Client: The target is the anti-CBASS protein Acb1 from Risingsunvirus risingsun: MGLGYIDVKLDSKQEDDLIRDLTTLGIKALPKGKYHCTVIYDKREELDKPLCDIDPEQVFEAHVVEVKPLGDALVFTMTSKDIYDEFRRLQEAGYQHSFPELLVHMSICYDFSAYDKLKVEQFMGRWIGRNIQFSRESLQPVKY

The starting nanobody, numbered sequentially along the chain, is: EVQLVESGGGLVQAGGSLRLSCVASGIKYFSYVVAWYRQPPGNERDWVATIYRDLTYYADSVKGRFTVSRDNAKNTLYLQMNSLEPEDTATYYCWDVILEIWGQGTLVTVSS

Backbone model:
């Protein structure tokens, strides 16, 4: 099992706000603690130890660009110099991202096609263009 | 080189109005997601308003008092601020969300 999955977690207070906004509109939120953004996904199975240190206290700023479908999820797409800088740092340490490019995004909910379109649009208006913060970077096993 | 330059800040009495401008150079048009932020003295930058394509969104604290708009012919964003309160005192920044470019800021001081 390879240790190649590195993510960052949404700030706990902003996570509470996000869950509240979704729940108020009747959209099923993810459980608390599940809102995160992938920094790198390296599915090589030979990774058995960290290739570099990570700092759980480091804060990564991001800004919401769009709310759009990705597979069966509705996601924030985001811009983030901080997350891209960390991605590059991890690549320089030897991690290899298993996709051609990093898409900086965060899943908001699943099965979104079941929701009222107007409710989704109201949700968008509270978040597009807004800054959000991530921290608690962690290294996890890739699940094959 | 792409630059964003804010202007129109100043000192105003509570209840007054100001219009801020943000002019872009080095690009033909602002991106389809642009925003205004403000930083009150000694505090973090707070989101104020967003233009997303043809839609506008506002923070609750400014809704009904502030209006954001864009003029593509002049490559300019505007923030019309009415019914100003001392709590609106801040440095105001425009920001292109896609290009990740901030302006230099313009100071607004609202006296009681």

Consultant: Every structure and every gain, loss or tie here is a computational estimate, not a measurement.

Client: What does Thr50→Asn do in the binder's CDR2?

Consultant: It is predicted to weaken binding sharply relative to the starting design. Thr50 lies against target Ile128 and hydrogen-bonds to its backbone, whereas the variant has no reliable placement. Asparagine can also form hydrogen bonds, so threonine's particular shape may matter.

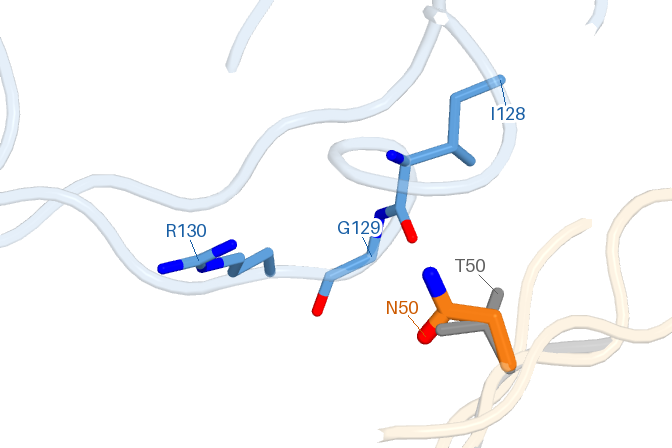
Thr50→Asn overlaid on the earlier pose near target Ile128, Gly129 and Arg130, with the old side chain gray, the new one orange and target residues blue. Only one of the repeated predictions is pictured each time, with dashes for its possible hydrogen bonds; the description keeps to bonds found in a majority of the models.

Client: What about Tyr32→Asn in CDR1 with Tyr52→Thr in CDR2?

Consultant: The pair scores far below the running best. Tyr32 covers target Val65 and Glu66, while Tyr52 hydrogen-bonds to Glu66 and rests against it and Ile128. The variant's position is uncertain. Shorter side chains probably cover less of this surface, but I cannot separate their effects.

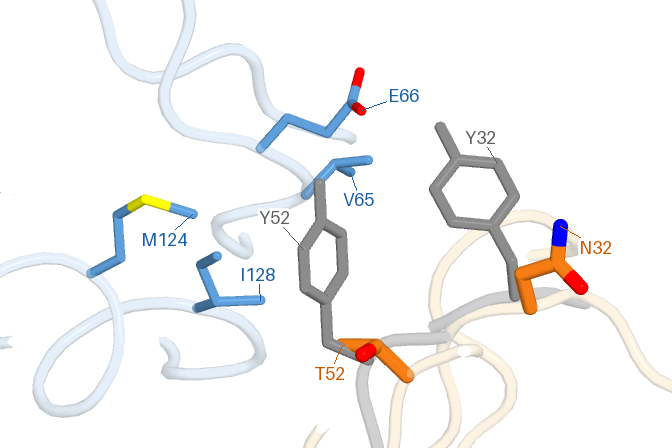
Tyr32→Asn and Tyr52→Thr overlaid on the earlier pose near target Val65, Glu66 and Ile128.

Client: How does Val33→Gln in CDR1 fare?

Consultant: Predicted binding is much weaker. Val33 only grazes target Val65, Ile128 and Gly129. The variant docks differently, with Gln33 hydrogen-bonding to target Glu101 and the backbone of Leu102. A longer, polar side chain may not fit the original arrangement.

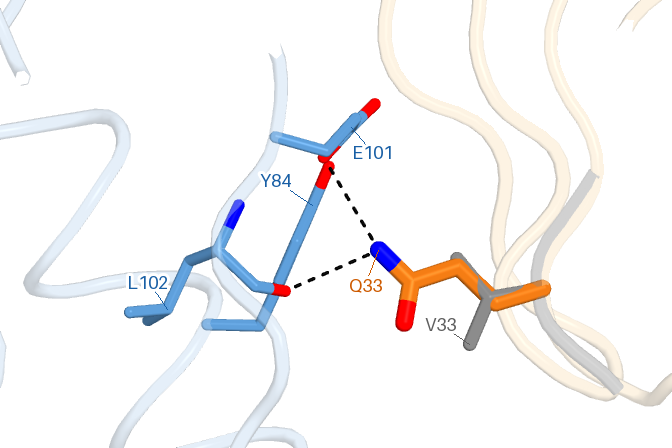
Val33→Gln near target Tyr84, Glu101 and Leu102, with the old binder overlaid on the new pose.

Client: And Val97→Arg in CDR3?

Consultant: That scores below the running best. Val97 makes a backbone hydrogen bond to target Thr79. The binder now shifts, and Arg97 bonds to the backbones of target Gly125, Arg126 and Ile128 while touching Gly129 and Arg130. Leaving the original pose and approaching Arg130's positive charge may outweigh those new bonds.

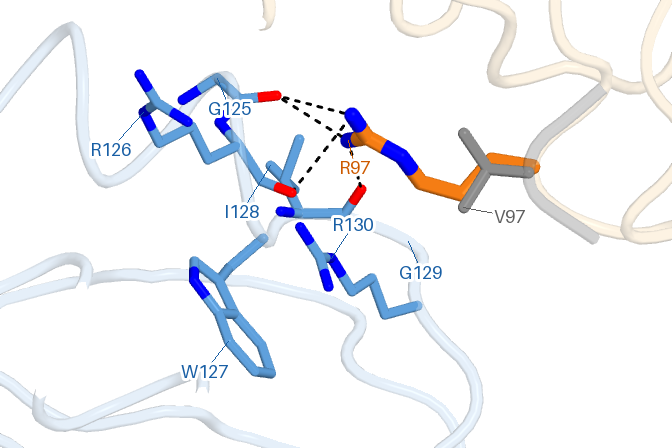
Val97→Arg beside target Gly125 through Arg130, with the old binder overlaid on the new pose.

Client: Suppose the same loop takes Ile98→Leu and Glu100→Ile.

Consultant: Together they are predicted to weaken binding. Leu98 keeps isoleucine's contact with target Val65. Glu100 touches target Thr79 and hydrogen-bonds to the Lys81 backbone; Ile100 loses that bond and meets His63, Thr79 and Ser80. Binder Val97 also gains contact with His63. The contacts do not clearly explain the decline.

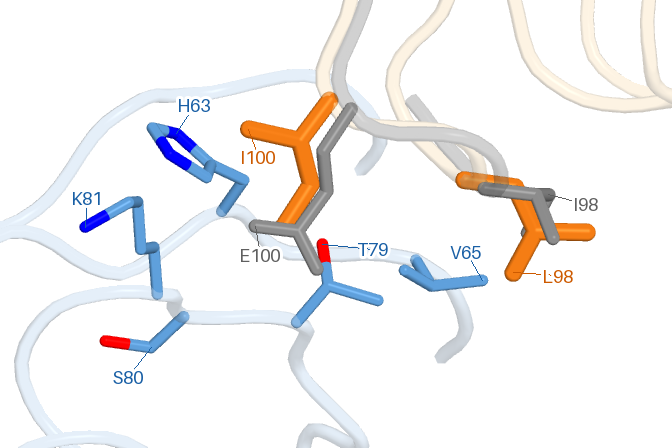
Ile98→Leu and Glu100→Ile near target His63, Val65, Thr79, Ser80 and Lys81.

Client: What happens with Thr50→Ile?

Consultant: It scores far below the running best, and no convincing complex emerges. Isoleucine keeps threonine's branching but is larger and has no hydroxyl to offer the backbone of target Ile128. Alongside the asparagine result, this suggests that neither branching nor polarity is enough alone.

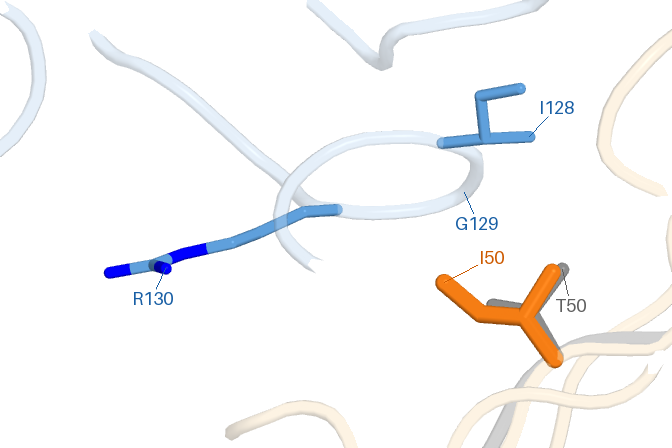
Thr50→Ile overlaid on the earlier pose near target Ile128, Gly129 and Arg130.

Client: How do Tyr52→Arg and Tyr57→Met, both in CDR2, compare?

Consultant: They are predicted to weaken binding greatly. Both tyrosines touch target Ile128, with Tyr52 also engaging Glu66 and Tyr57 lying over Gly125. Arginine could in principle pair with Glu66, but the variant finds no dependable pose. Flexible chains may be poor substitutes for these flat rings.

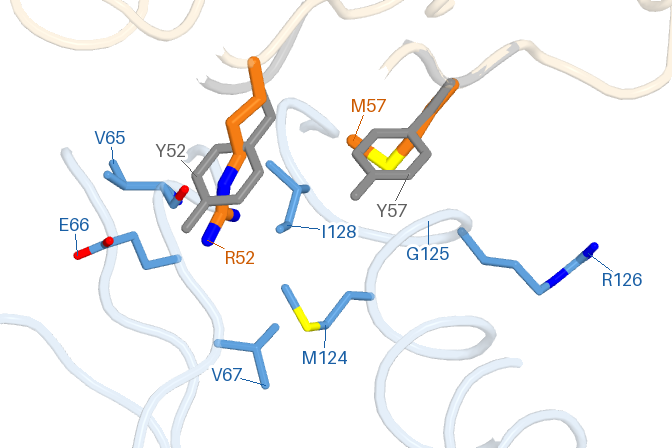
Tyr52→Arg and Tyr57→Met overlaid on the earlier pose near target Glu66, Gly125 and Ile128.

Client: What of Tyr32→Phe in CDR1 with Asp54→Ser in CDR2?

Consultant: This pair scores above the running best and replaces it. Phe32 preserves the packing against target Val65 and Glu66, so the hydroxyl looks dispensable, and binder Val33 now settles against Val65. Position 54 has no lasting target contact before or after. Snugger nonpolar packing may help, as may removing a negative charge, but neither mutation can be credited alone.

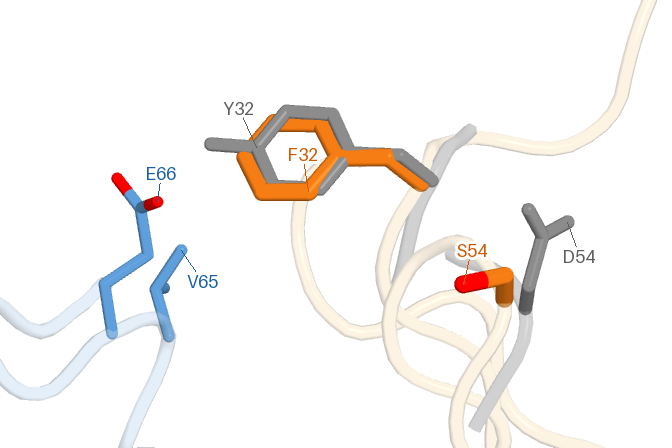
Tyr32→Phe and Asp54→Ser, with target Val65 and Glu66.

Client: With those carried forward, what do Tyr52→Lys and Tyr57→Gln do?

Consultant: The variant falls far below the new running best in score. There, Tyr52 touches target Met124 as well as Glu66 and Ile128, and Tyr57 still covers Gly125 and Ile128. The variant cannot be placed with confidence. Again, a positive charge at 52 does not appear to compensate for losing the rings.

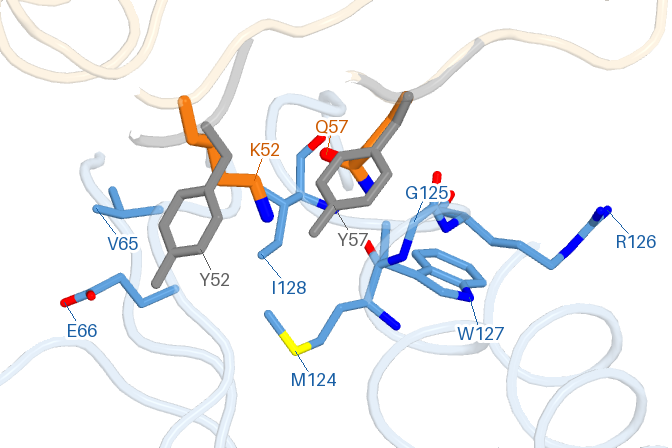
Tyr52→Lys and Tyr57→Gln overlaid on the earlier pose near target Glu66, Met124, Gly125 and Ile128.

Client: And Trp95→Lys with Ile98→His in CDR3?

Consultant: A large weakening of binding is predicted. Trp95's packing against target His63 gives way to a hydrogen bond from lysine. Ile98 sits against target Val65, but histidine only skims Val65 and Thr79. Binder Val33 also loses Val65, and framework Tyr37 loses its bond to the target's Asn131 backbone. Polar replacements seem to loosen the surrounding interface.

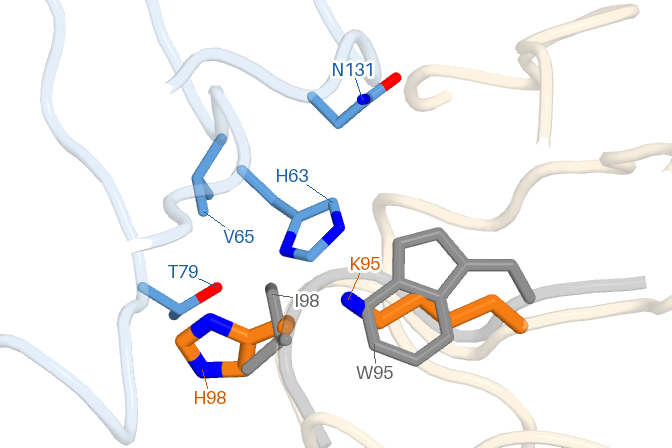
Trp95→Lys and Ile98→His near target His63, Val65, Thr79 and Asn131.

Client: What if Tyr52→Leu accompanies Arg53→Leu in CDR2?

Consultant: That design scores far below the running best. Tyr52 hydrogen-bonds to target Glu66, and Arg53 forms a salt bridge with it. Leucine can do neither, and the binder's placement becomes unclear. Stripping that carboxylate of these polar partners is a plausible cause.

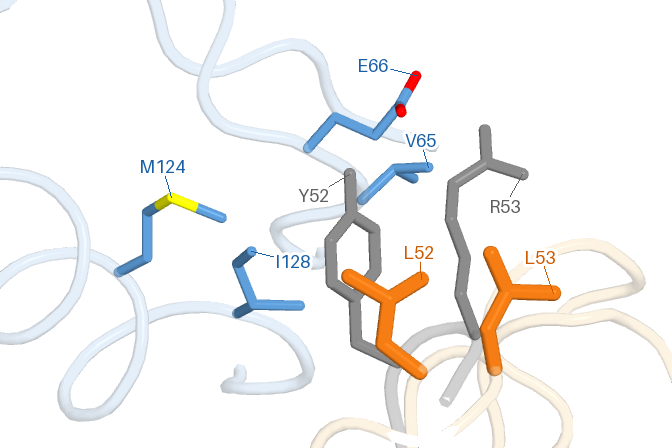
Tyr52→Leu and Arg53→Leu overlaid on the earlier pose near target Glu66, Met124 and Ile128.

Client: How does Lys28→Thr in CDR1 turn out?

Consultant: It scores about level with the running best, which stays as it is. Neither lysine nor threonine makes a persistent target contact here, which probably explains why changing size and charge matters so little.

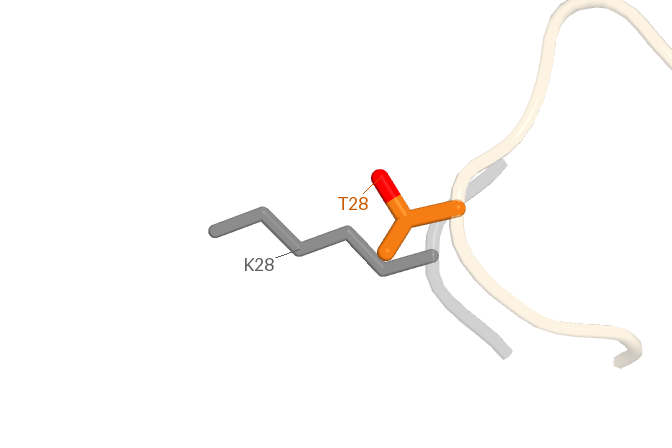
Lys28→Thr, with no target residue close enough to be drawn.

Client: What does Glu100→Met do in CDR3?

Consultant: It is predicted to strengthen binding, and the variant becomes the running best. Glu100 touches target Thr79 and Ser80 and bonds to the Lys81 backbone. Methionine gives up the bond but nestles against Thr79, Ser80, Lys81 and Tyr84, while binder Val97 gains contact with target Val65. A long, flexible, nonpolar chain seems to suit this patch. The earlier Ile100 does not reach Tyr84, though it comes paired with another mutation.

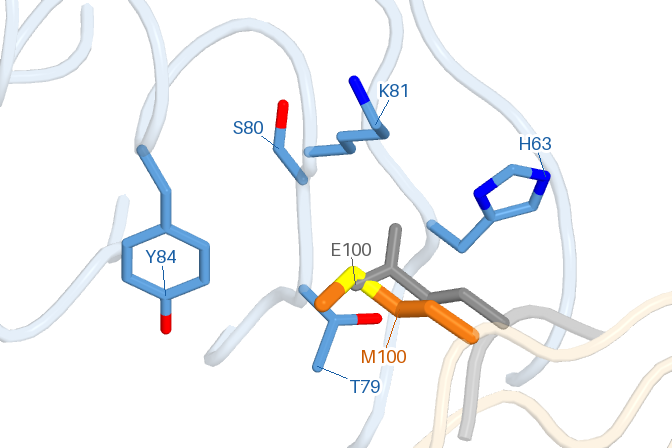
Glu100→Met near target Thr79, Ser80, Lys81 and Tyr84.

Client: From there, how do Val97→Ile and Met100→Arg fare?

Consultant: Predicted binding weakens markedly. Val97 rests against target His63 and Val65 and bonds through its backbone to Thr79, whereas Ile97 touches Gly129 instead. Arg100 keeps target Thr79, Ser80 and Lys81 but loses Tyr84. Binder Trp95 gains a hydrogen bond to His63, while Val33 loses Val65. Extra bulk at 97 may displace the loop, and a charge at 100 may fit poorly; either could be responsible.

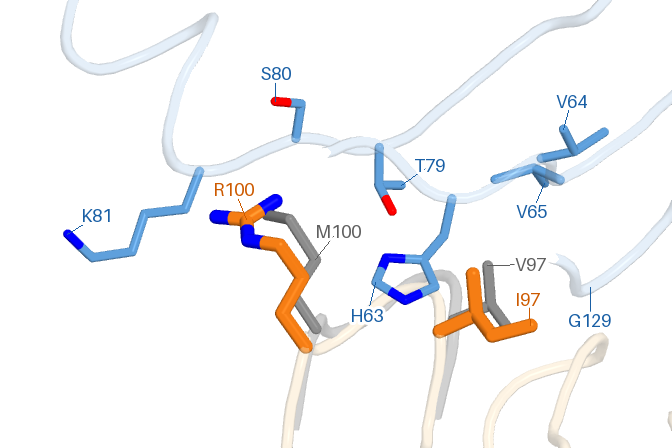
Val97→Ile and Met100→Arg near target His63, Val65, Thr79, Lys81 and Gly129.

Client: What about Tyr52→Glu with Tyr57→Phe?

Consultant: These score far below the running best, without a trustworthy pose. Phenylalanine keeps a ring that could cover target Gly125 and Ile128. Glutamate, however, removes the ring that meets Glu66, Met124 and Ile128, and could repel Glu66. I suspect position 52, although the pairing leaves that unproven.

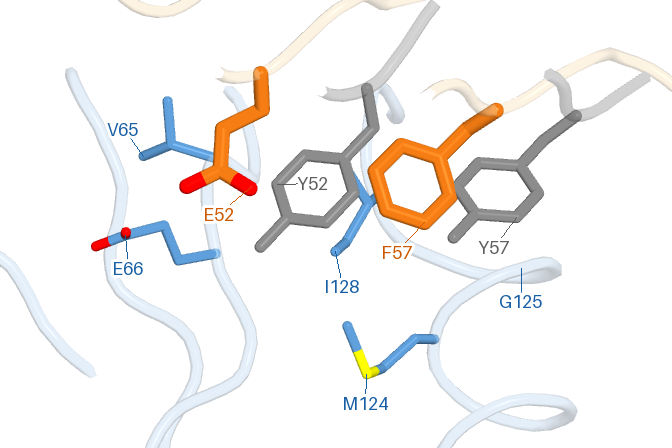
Tyr52→Glu and Tyr57→Phe overlaid on the earlier pose near target Glu66, Met124, Gly125 and Ile128.

Client: And Thr50→Lys?

Consultant: It is predicted to weaken binding severely. In the running best, Thr50 fits against target Ile128 and Gly129 while bonding to the Ile128 backbone. With lysine, the docking is unresolved. A long, charged chain probably cannot reproduce such a close fit.

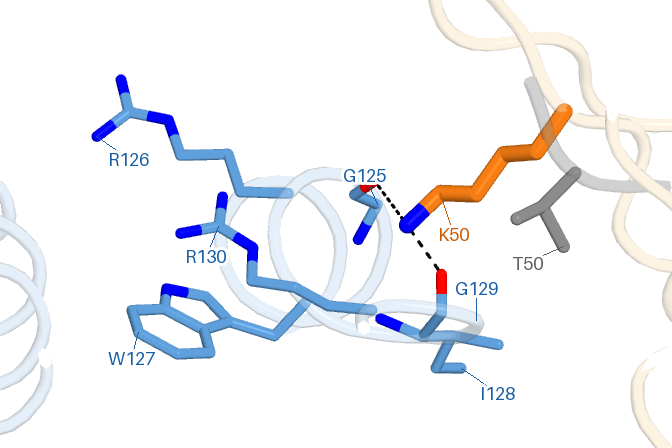
Thr50→Lys overlaid on the earlier pose beside target Gly125 through Arg130.

Client: How does Thr50→Gln compare?

Consultant: Glutamine scores far below the running best and yields no credible pose. It is neutral and can hydrogen-bond, but it is longer than threonine. Every replacement tried here is larger and lacks a hydroxyl, so I infer that the backbone of target Ile128 favors a compact partner with the right bonding geometry.

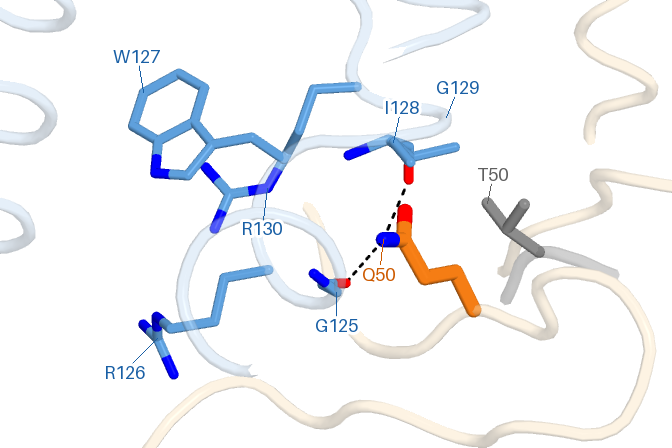
Thr50→Gln overlaid on the earlier pose beside target Gly125 through Arg130.

Client: Which design is best overall?

Consultant: The one carrying Tyr32→Phe, Asp54→Ser and Glu100→Met. It scores far above the start, and its interface is predicted with confidence.

Its sequence is: EVQLVESGGGLVQAGGSLRLSCVASGIKYFSFVVAWYRQPPGNERDWVATIYRSLTYYADSVKGRFTVSRDNAKNTLYLQMNSLEPEDTATYYCWDVILMIWGQGTLVTVSS

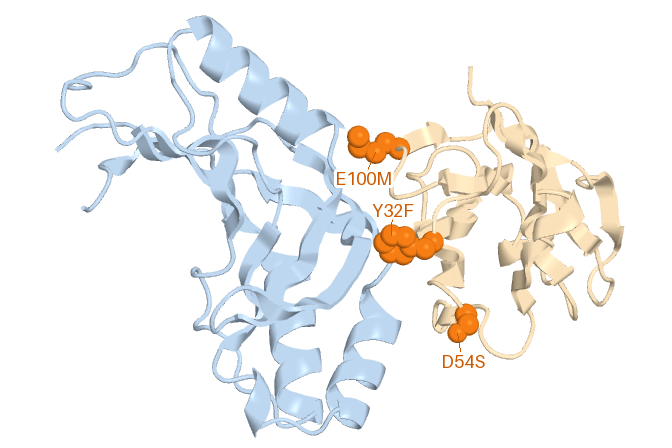
The whole final complex, with the target pale blue, the binder pale orange and side chains that differ from the start as orange spheres.

Client: What does this target want from a binder?

Consultant: In CDR2, the predictions favor small, hydroxyl-bearing Thr50 against the backbone of target Ile128, with Tyr52 and Tyr57 covering that residue and its neighbors. Target Glu66 takes a hydrogen bond from Tyr52 and a salt bridge from Arg53. Positions 52, 53 and 57 change only in pairs, so their individual importance is less certain.

Around target His63 and Val65, the predictions favor nonpolar packing: an aromatic ring at binder position 32, compact valines at 33 and 97, Trp95 and Ile98. At 100 they favor methionine, which stretches along target Thr79 to Lys81 and reaches Tyr84.

The binder's framework contributes too, although no trial varies it. Tyr37 bonds to the backbones of target Gly129 and Asn131, Trp47 lies against Arg130, and Asp60 forms a salt bridge with Arg126.

The predictions argue against enlarging binder positions 33, 50 or 97, giving up Tyr52, or putting polar side chains into the patch formed by 95 and 98. They also discourage trading an established fit for new hydrogen bonds, since several variants gain such bonds and still score lower.